# Mutations in a minibinder against the mini-circle protein

The target is the mini-circle protein from the Terrabacteria group.

Target sequence: MSDFPDGTADELELHLRWLAFLRGAVLRKAAGITDEQSRWRPDGKLLPLIGLVNHLTNVERRWIDGGMLGGPAGKSEDEYTPGPELTIDAACTAYRERAAVTDAAVRELHDLTTPCRWGDNTDLRFVLLHLINETARHAGHADAVRELLDGTTGE

Starting binder sequence: SEELERAIRRLVARNRERVAAVAREYARTGDADRRYRELERLAEEHFRRLRALFSDGEGRERADRQRQFSLALIDDGPGFDAAASRQQ

Structure prediction before any mutation:
């Protein structure tokens, strides 16, 4: 039997490690900037770095807590442009804390075929792939915003 | 395995570079339709390649169905327009 024929714990852990790598990529682009810089929008069009971090935190909450576990899944009104009370440091801390909650919940569910409540033929595997794809997309957006902000490139 | 992880890292690194290029072009041009089409193409390619690394044939067919659903969700997150994002 091959290592990955049936969605074993090895596959689940690979998804979590991959998601963690991408979360780290986003966090590294949000590091070392001021609150003012975190709210800056390139040409008024791209989302600010703090908005990308806050959005990803809420995406994980909605899909895991709401989609997989049936809990509340409300979307905050200014998720992408949070008010001045939220600092970039607090947003990054909340994202890390959310990551731990997400990973623990996924491990407790264990079975990648566990149904998701939000769509026909969706399951935990779909949710993890969606989170990976969404985080990867916003890591690329963060790369662009950070480069436009101060010329920082690389991972 | 270590080879699988390296393949995933290279695939994701390339996707990040391409998404960043789309984002920079959008910031420069404001062309939302082109942004959406390019992101859709990149998401489709990324999903296809990522799933190919994990799956046998049955898993690939299931991934194709899930990919179609995921493409419908590409804009369920924020757009690059603050007014549109507050309506979600």
């Amino acid at each position: 039997m091959s290592d990955f024929p049936d969605g074993t714990a090895d596959e689940l852990e690979l998804h979590l490690r991959w998601l963690a790598f991408l979360r780290g990529a986003v966090l590294r682009k949000a590091a070392g900037i001021t609150d003012e810089q975190s709210r800056w929008r390139p040409d008024g069009k791209l989302l600010p770095l703090i908005g990308l971090v806050n959005h990803l935190t809420n995406v994980e909450r909605r899909w895991i807590d709401g989609g997989m576990l049936g809990g509340p899944a409300g979307k905050s009104e200014d998720e992408y442009t949070p008010g001045p009370e939220l600092t970039i440091d607090a947003a990054c801390t909340a994202y890390r804390e959310r990551a731990a909650v997400t990973d623990a919940a996924v491990r407790e569910l264990h079975d990648l075929t566990t149904p998701c409540r939000w769509g026909d033929n969706t399951d935990l595997r779909f949710v993890l792939l969606h989170l990976i794809n969404e985080t990867a997309r916003h890591a690329g957006h963060a790369d662009a915003v950070r480069e436009l902000l101060d010329g920082t490139t690389g991972e | 395995s270590e080879e699988l992880e390296r393949a995933i890292r290279r695939l994701v690194a390339r996707n990040r570079e391409r998404v960043a290029a789309v984002a920079r072009e959008y910031a420069r041009t404001g062309d939302a339709d082109r942004r959406y089409r390019e992101l859709e193409r990149l998401a489709e390619e990324h999903f296809r390649r990522l799933r190919a690394l994990f799956s046998d044939g049955e898993g690939r067919e299931r991934a194709d169905r899930q990919r179609q659903f995921s493409l419908a969700l590409i804009d369920d997150g924020p757009g690059f327009d603050a007014a549109a994002s507050r309506q979600q």

All structures and binding changes described here are computed predictions, not laboratory measurements.

## Trial 1: Ala27→Glu

Upon Ala27→Glu, the complex is predicted to form less readily than with the starting design, which remains the incumbent. Ala27, in the binder's first helix, rests against target Leu46. A longer, charged side chain probably suits this nonpolar neighbor poorly, although the variant cannot be placed reliably on the target.

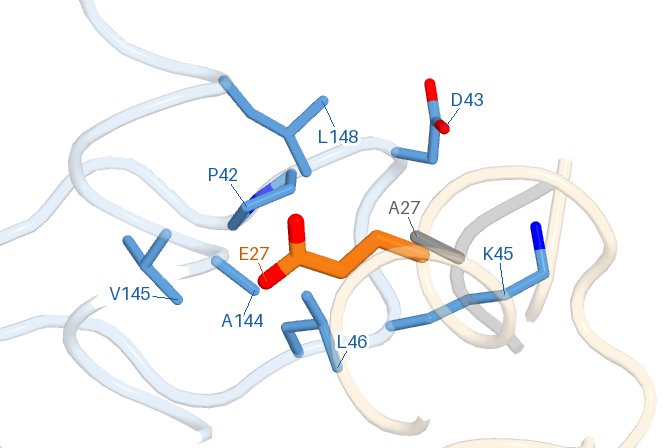
Ala27→Glu overlaid on the earlier complex, with the old side chain gray, the new one orange and target residues, including Lys45, Leu46 and Leu148, blue. Dashes in these pictures mark polar contacts in a single prediction; the text follows the consensus of the predictions, so the two can differ.

## Trial 2: Leu73→Ala

The binder bearing Leu73→Ala is predicted to perform like the incumbent and is not kept. Shortening this loop residue removes its contacts with target Trp63 and His130. The binder shifts and may compensate: its Asp75 gains a backbone hydrogen bond with target Arg62, and its Phe80 meets target His130.

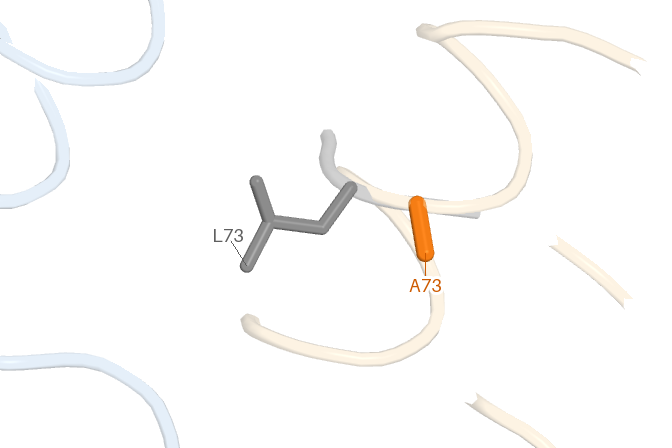
Leu73→Ala, with the old binder superimposed on the new placement.

## Trial 3: Arg16→Asp

Arg16→Asp leaves predicted binding about as it was, and the incumbent stands. In the first helix, Arg16 touches target Ala139 and forms a salt bridge with Asp143, but lies near the target's positive Arg28 and Lys29. Aspartate has no lasting partner, so lost attraction and relieved repulsion may cancel. The binder shifts, again linking its Asp75 to target Arg62.

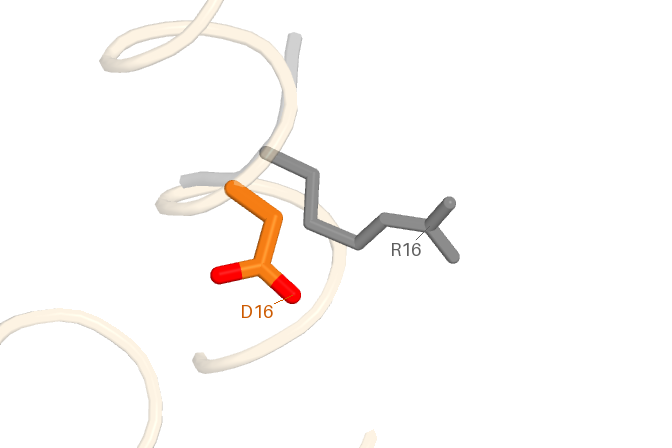
Arg16→Asp, with the old binder superimposed on the new placement.

## Trial 4: Ala20→Leu

The Ala20→Leu variant is a worse predicted binder than the incumbent and is dropped. Ala20 brings the first helix against target Gly140, which has no side chain. Leucine may be too bulky for that particular close approach, but no dependable arrangement emerges to confirm this.

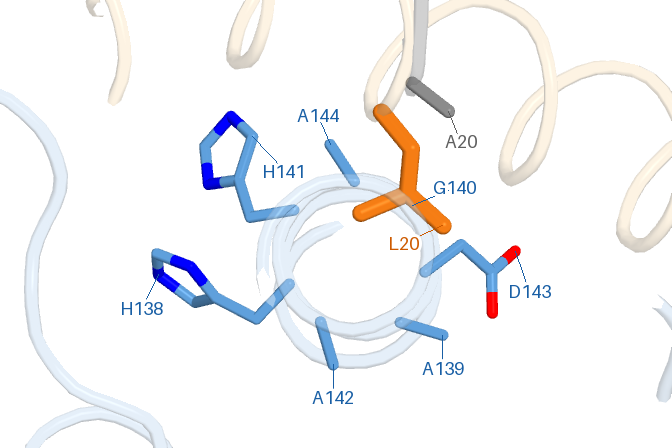
Ala20→Leu overlaid on the earlier complex, near target Gly140, Asp143 and Ala144.

## Trial 5: Ala20→Tyr, Phe54→Leu and Ser85→Gly

For Ala20→Tyr, Phe54→Leu and Ser85→Gly together, the computed binding verdict is neutral, and none is kept. Position 20 leaves target Gly140, position 54 in the second helix leaves target Leu14 and His15, and position 85 has no stable contact either way.

The shifted binder sets its Tyr36 against target Lys75, while its Pro78 trades target Tyr80 for a backbone hydrogen bond with Arg137. This rearrangement may be how the bulky tyrosine is tolerated.

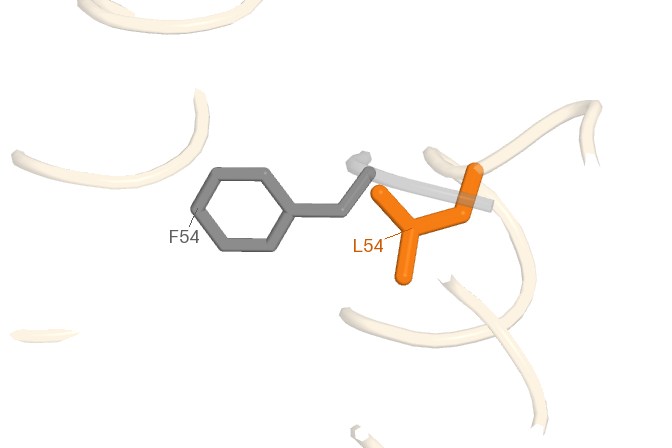
Phe54→Leu, with the old binder superimposed on the new placement.

## Trial 6: Arg51→Lys

Arg51→Lys moves predicted binding in neither direction, so the incumbent stays. Arg51, in the second helix, lies against target Leu129 and near the like-charged Arg125, whereas lysine holds no persistent contact. New backbone hydrogen bonds in the shifted complex, from binder Asp75 and Gly77 to target Arg62 and Tyr80 respectively, may offset this loss and binder Pro78's departure from Tyr80.

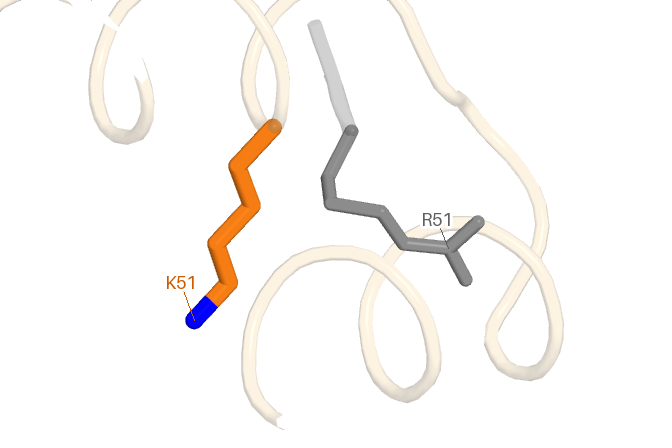
Arg51→Lys, with the old binder superimposed on the new placement.

## Trial 7: Gln68→Asn

Upon Gln68→Asn, the complex is predicted to form far more readily, and the variant becomes the incumbent. Neither amide at this loop position engages the target consistently. The gains appear in the binder's second helix: Ala43 forms a backbone hydrogen bond with target Asn133, Phe47 leans on that same residue, and Phe54 reaches target Trp18. The shorter side chain may act indirectly, by altering how that helix sits.

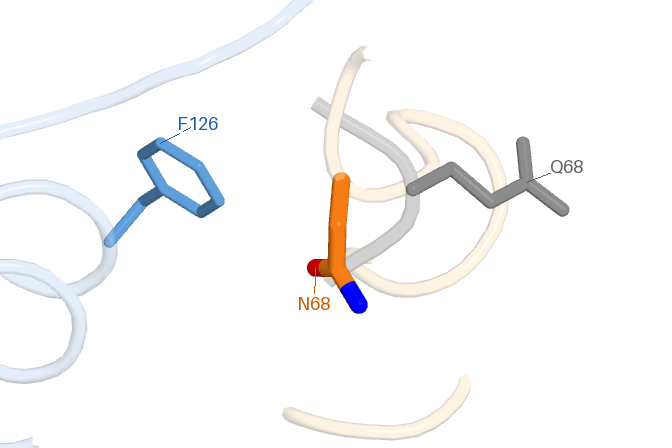
Gln68→Asn near target Phe126, with the old binder superimposed on the new placement.

## Trial 8: Leu42→Ala

The binder bearing Leu42→Ala is predicted to underperform the incumbent by a wide margin and is discarded. This second-helix position has no stable target contact before or after. Yet the binder moves, separating its Ile8 from target Leu14, and its Arg9 and Val12 from target Trp18. Leucine plausibly supports the fold that presents the first helix.

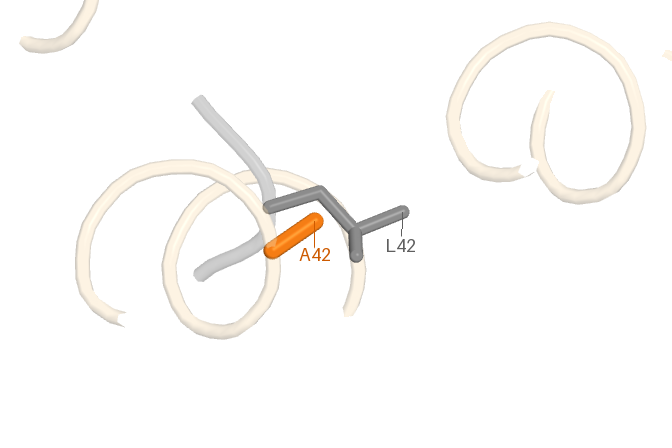
Leu42→Ala, with the old binder superimposed on the new placement.

## Trial 9: Ala7→Arg, Leu42→Ala and Asp75→Tyr

Together, Ala7→Arg, Leu42→Ala and Asp75→Tyr sharply reduce predicted binding and are not retained. Binder Ala7 and Leu42 lack lasting target contacts, while loop residue Asp75 only grazes target His55, Arg62, Glu134 and Arg137. The variant's placement is uncertain. Leu42→Ala is damaging alone and could account for the decline, leaving the other mutations' effects unresolved.

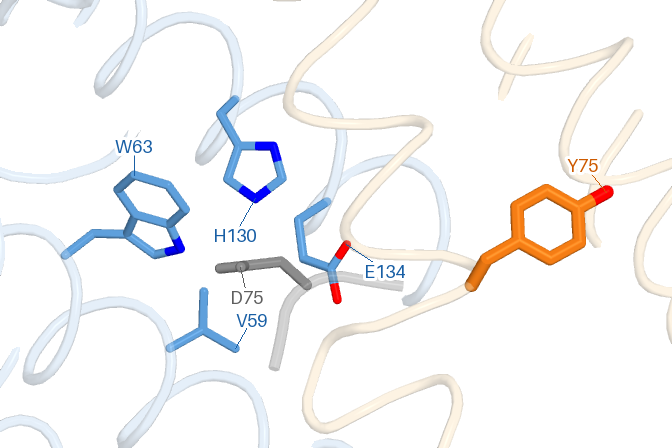
Asp75→Tyr overlaid on the earlier complex, near target Val59, Trp63, His130 and Glu134.

## Trial 10: Tyr26→Trp, Asp75→Tyr and Gly77→Ser

The variant with Tyr26→Trp, Asp75→Tyr and Gly77→Ser is a far worse predicted binder than the incumbent and is dropped. It sits differently, and first-helix position 26 loses target Lys45 and Leu46. Binder Tyr75 meets target Arg62 and Lys75 and forms a backbone hydrogen bond with Tyr80, while binder Ser77 brushes target Arg137. These new loop contacts apparently cannot replace the previous arrangement.

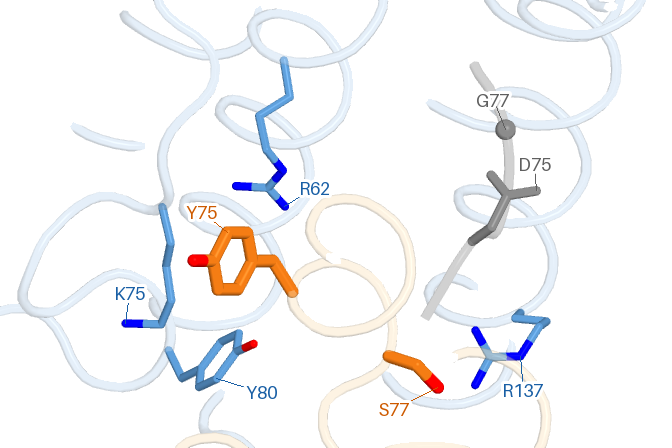
Asp75→Tyr and Gly77→Ser near target Arg62, Lys75, Tyr80 and Arg137, with the old binder superimposed on the new placement.

## Trial 11: Val19→Ile, Glu44→Asp and Gly77→Ser

For Val19→Ile, Glu44→Asp and Gly77→Ser, the computed binding verdict is strongly unfavorable, and the incumbent stands. The binder adopts a different placement, in which first-helix position 19 loses target Arg137 and Gly140. Binder position 44 still has no regular partner, and Ser77 skims target Arg137. Both trials containing Gly77→Ser fare badly, suggesting that the loop needs glycine's flexibility, but neither isolates it.

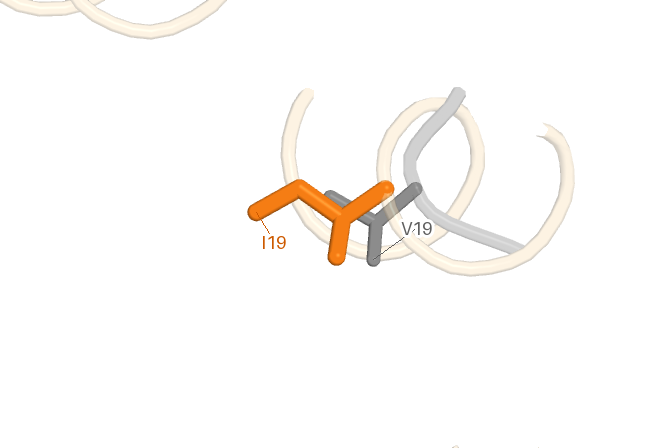
Val19→Ile, with the old binder superimposed on the new placement.

## Trial 12: Glu2→Arg, Phe54→Met and Leu71→Ser

Glu2→Arg, Phe54→Met and Leu71→Ser push predicted binding upward, and all three pass into the new incumbent. Only position 54 consistently touches the target. Methionine, flexible and still nonpolar, keeps target Leu14, His15, Trp18 and Ile132 but releases Leu129.

Elsewhere, binder Phe80 gains target Trp63 and Trp118, while binder Phe69 leaves target Trp118 and Gly119. Binder Ser55 loses its hydrogen bond to target Arg125, and binder Asp56 approaches the target's like-charged Glu11. These mixed changes do not clearly explain the gain, and no single mutation can be credited.

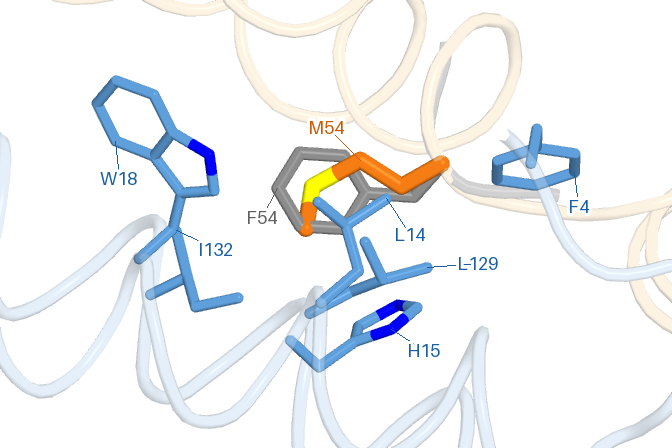
Phe54→Met among target Phe4, Leu14, His15, Trp18, Leu129 and Ile132.

## Trial 13: His46→Tyr, Arg51→Tyr and Ala82→Leu

Upon His46→Tyr, Arg51→Tyr and Ala82→Leu, the complex is predicted to form less readily, so none is kept. In the second helix, Tyr46 lies against target Asn133 and Ala136 but lacks histidine's hydrogen bond to Asn133. Binder Tyr51 keeps target Leu129 and adds Arg125. Loop position 82 remains unengaged, while binder Phe80 loses target Trp63 and Trp118. The lost hydrogen bond and aromatic contacts may outweigh the added packing.

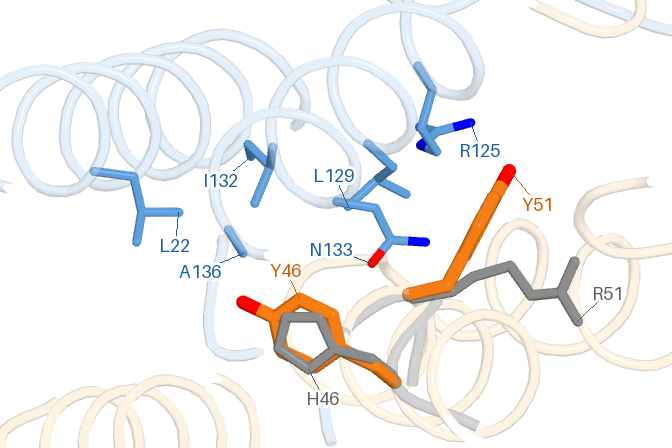
His46→Tyr and Arg51→Tyr near target Arg125, Leu129, Asn133 and Ala136.

## Trial 14: Ser1→Tyr, Ala20→Gln and Met54→Asn

The binder bearing Ser1→Tyr, Ala20→Gln and Met54→Asn is predicted to fall far short of the incumbent and is discarded. Ser1 only brushes target Asp3, but Ala20 adjoins target Gly140, and Met54 occupies the largely nonpolar patch around target Leu14, Trp18 and Ile132. Glutamine may crowd the glycine, and polar asparagine may suit the patch poorly, though the variant yields no trustworthy complex to check.

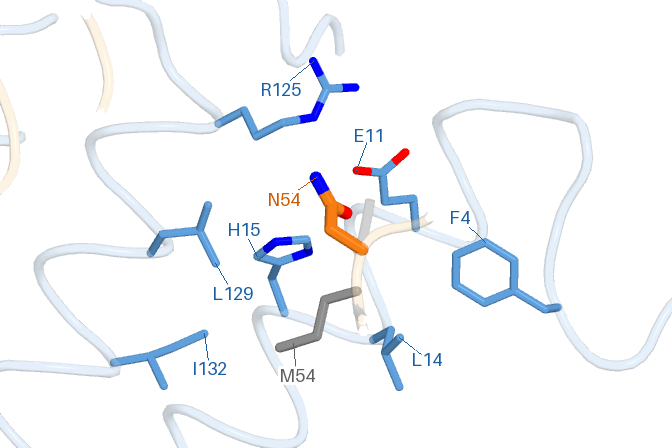
Met54→Asn overlaid on the earlier complex, near target Leu14, His15, Leu129 and Ile132.

## Trial 15: Leu4→Phe

Leu4→Phe greatly reduces predicted binding and is not retained. In the incumbent, Leu4 of the first helix makes only glancing contact with target Phe4 and Leu14, and the variant cannot be positioned with confidence. Such light contacts do not explain so large a loss, although a rigid ring might disturb the helix's packing.

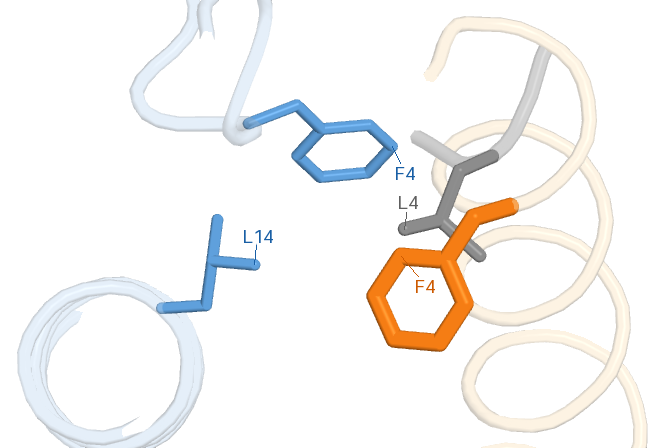
Binder Leu4→Phe beside target Phe4 and Leu14.

## The design with Glu2→Arg, Phe54→Met, Gln68→Asn and Leu71→Ser

The best design comes from trial 12 and includes the mutation from trial 7. Its interface is confidently modelled, and its predicted binding is far better than the starting design's.

Final binder sequence: SRELERAIRRLVARNRERVAAVAREYARTGDADRRYRELERLAEEHFRRLRALMSDGEGRERADRQRNFSSALIDDGPGFDAAASRQQ

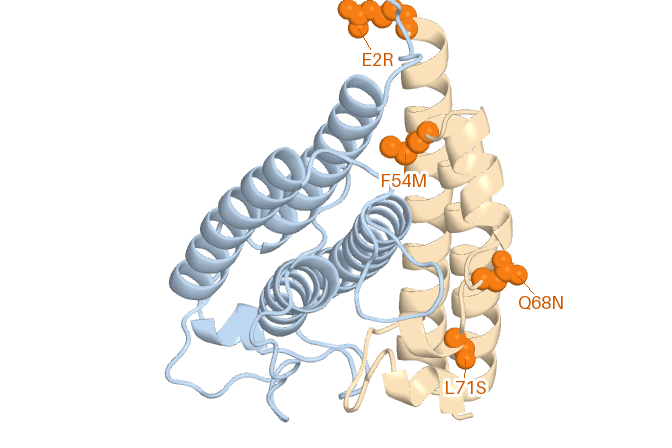
The final complex, with the target pale blue, the binder pale orange and side chains that differ from the start as orange spheres.

## What the target wants from a binder

The predictions favor a first helix with nonpolar Ile8 and Val12 around target Trp18, Val19 and small Ala20 against target Gly140, and Ala23, Tyr26 and Ala27 against target Leu46. Binder Glu5, Arg16 and Arg24 add salt bridges to target Arg17, Asp143 and Glu147 respectively, although Arg16 is replaceable in the starting design.

In the second helix, they favor a hydrogen-bonding His46 facing target Asn133, and hydrophobic residues at 47, 50 and 54 across target Leu129, Ile132 and Leu14. The best design also has loop residues 73–77 forming backbone hydrogen bonds with the target, aromatic Phe80 against target Trp63 and Trp118, and Asn68 apparently helping indirectly.

The predictions disfavor glutamate at binder position 27, leucine at 20, phenylalanine at 4 and alanine at 42. Tyrosine at 46 or 75, asparagine at 54 and serine at 77 are suspect, but appear only in combinations. Positions 42 and 68 show that residues without stable target contacts can strongly affect predicted binding.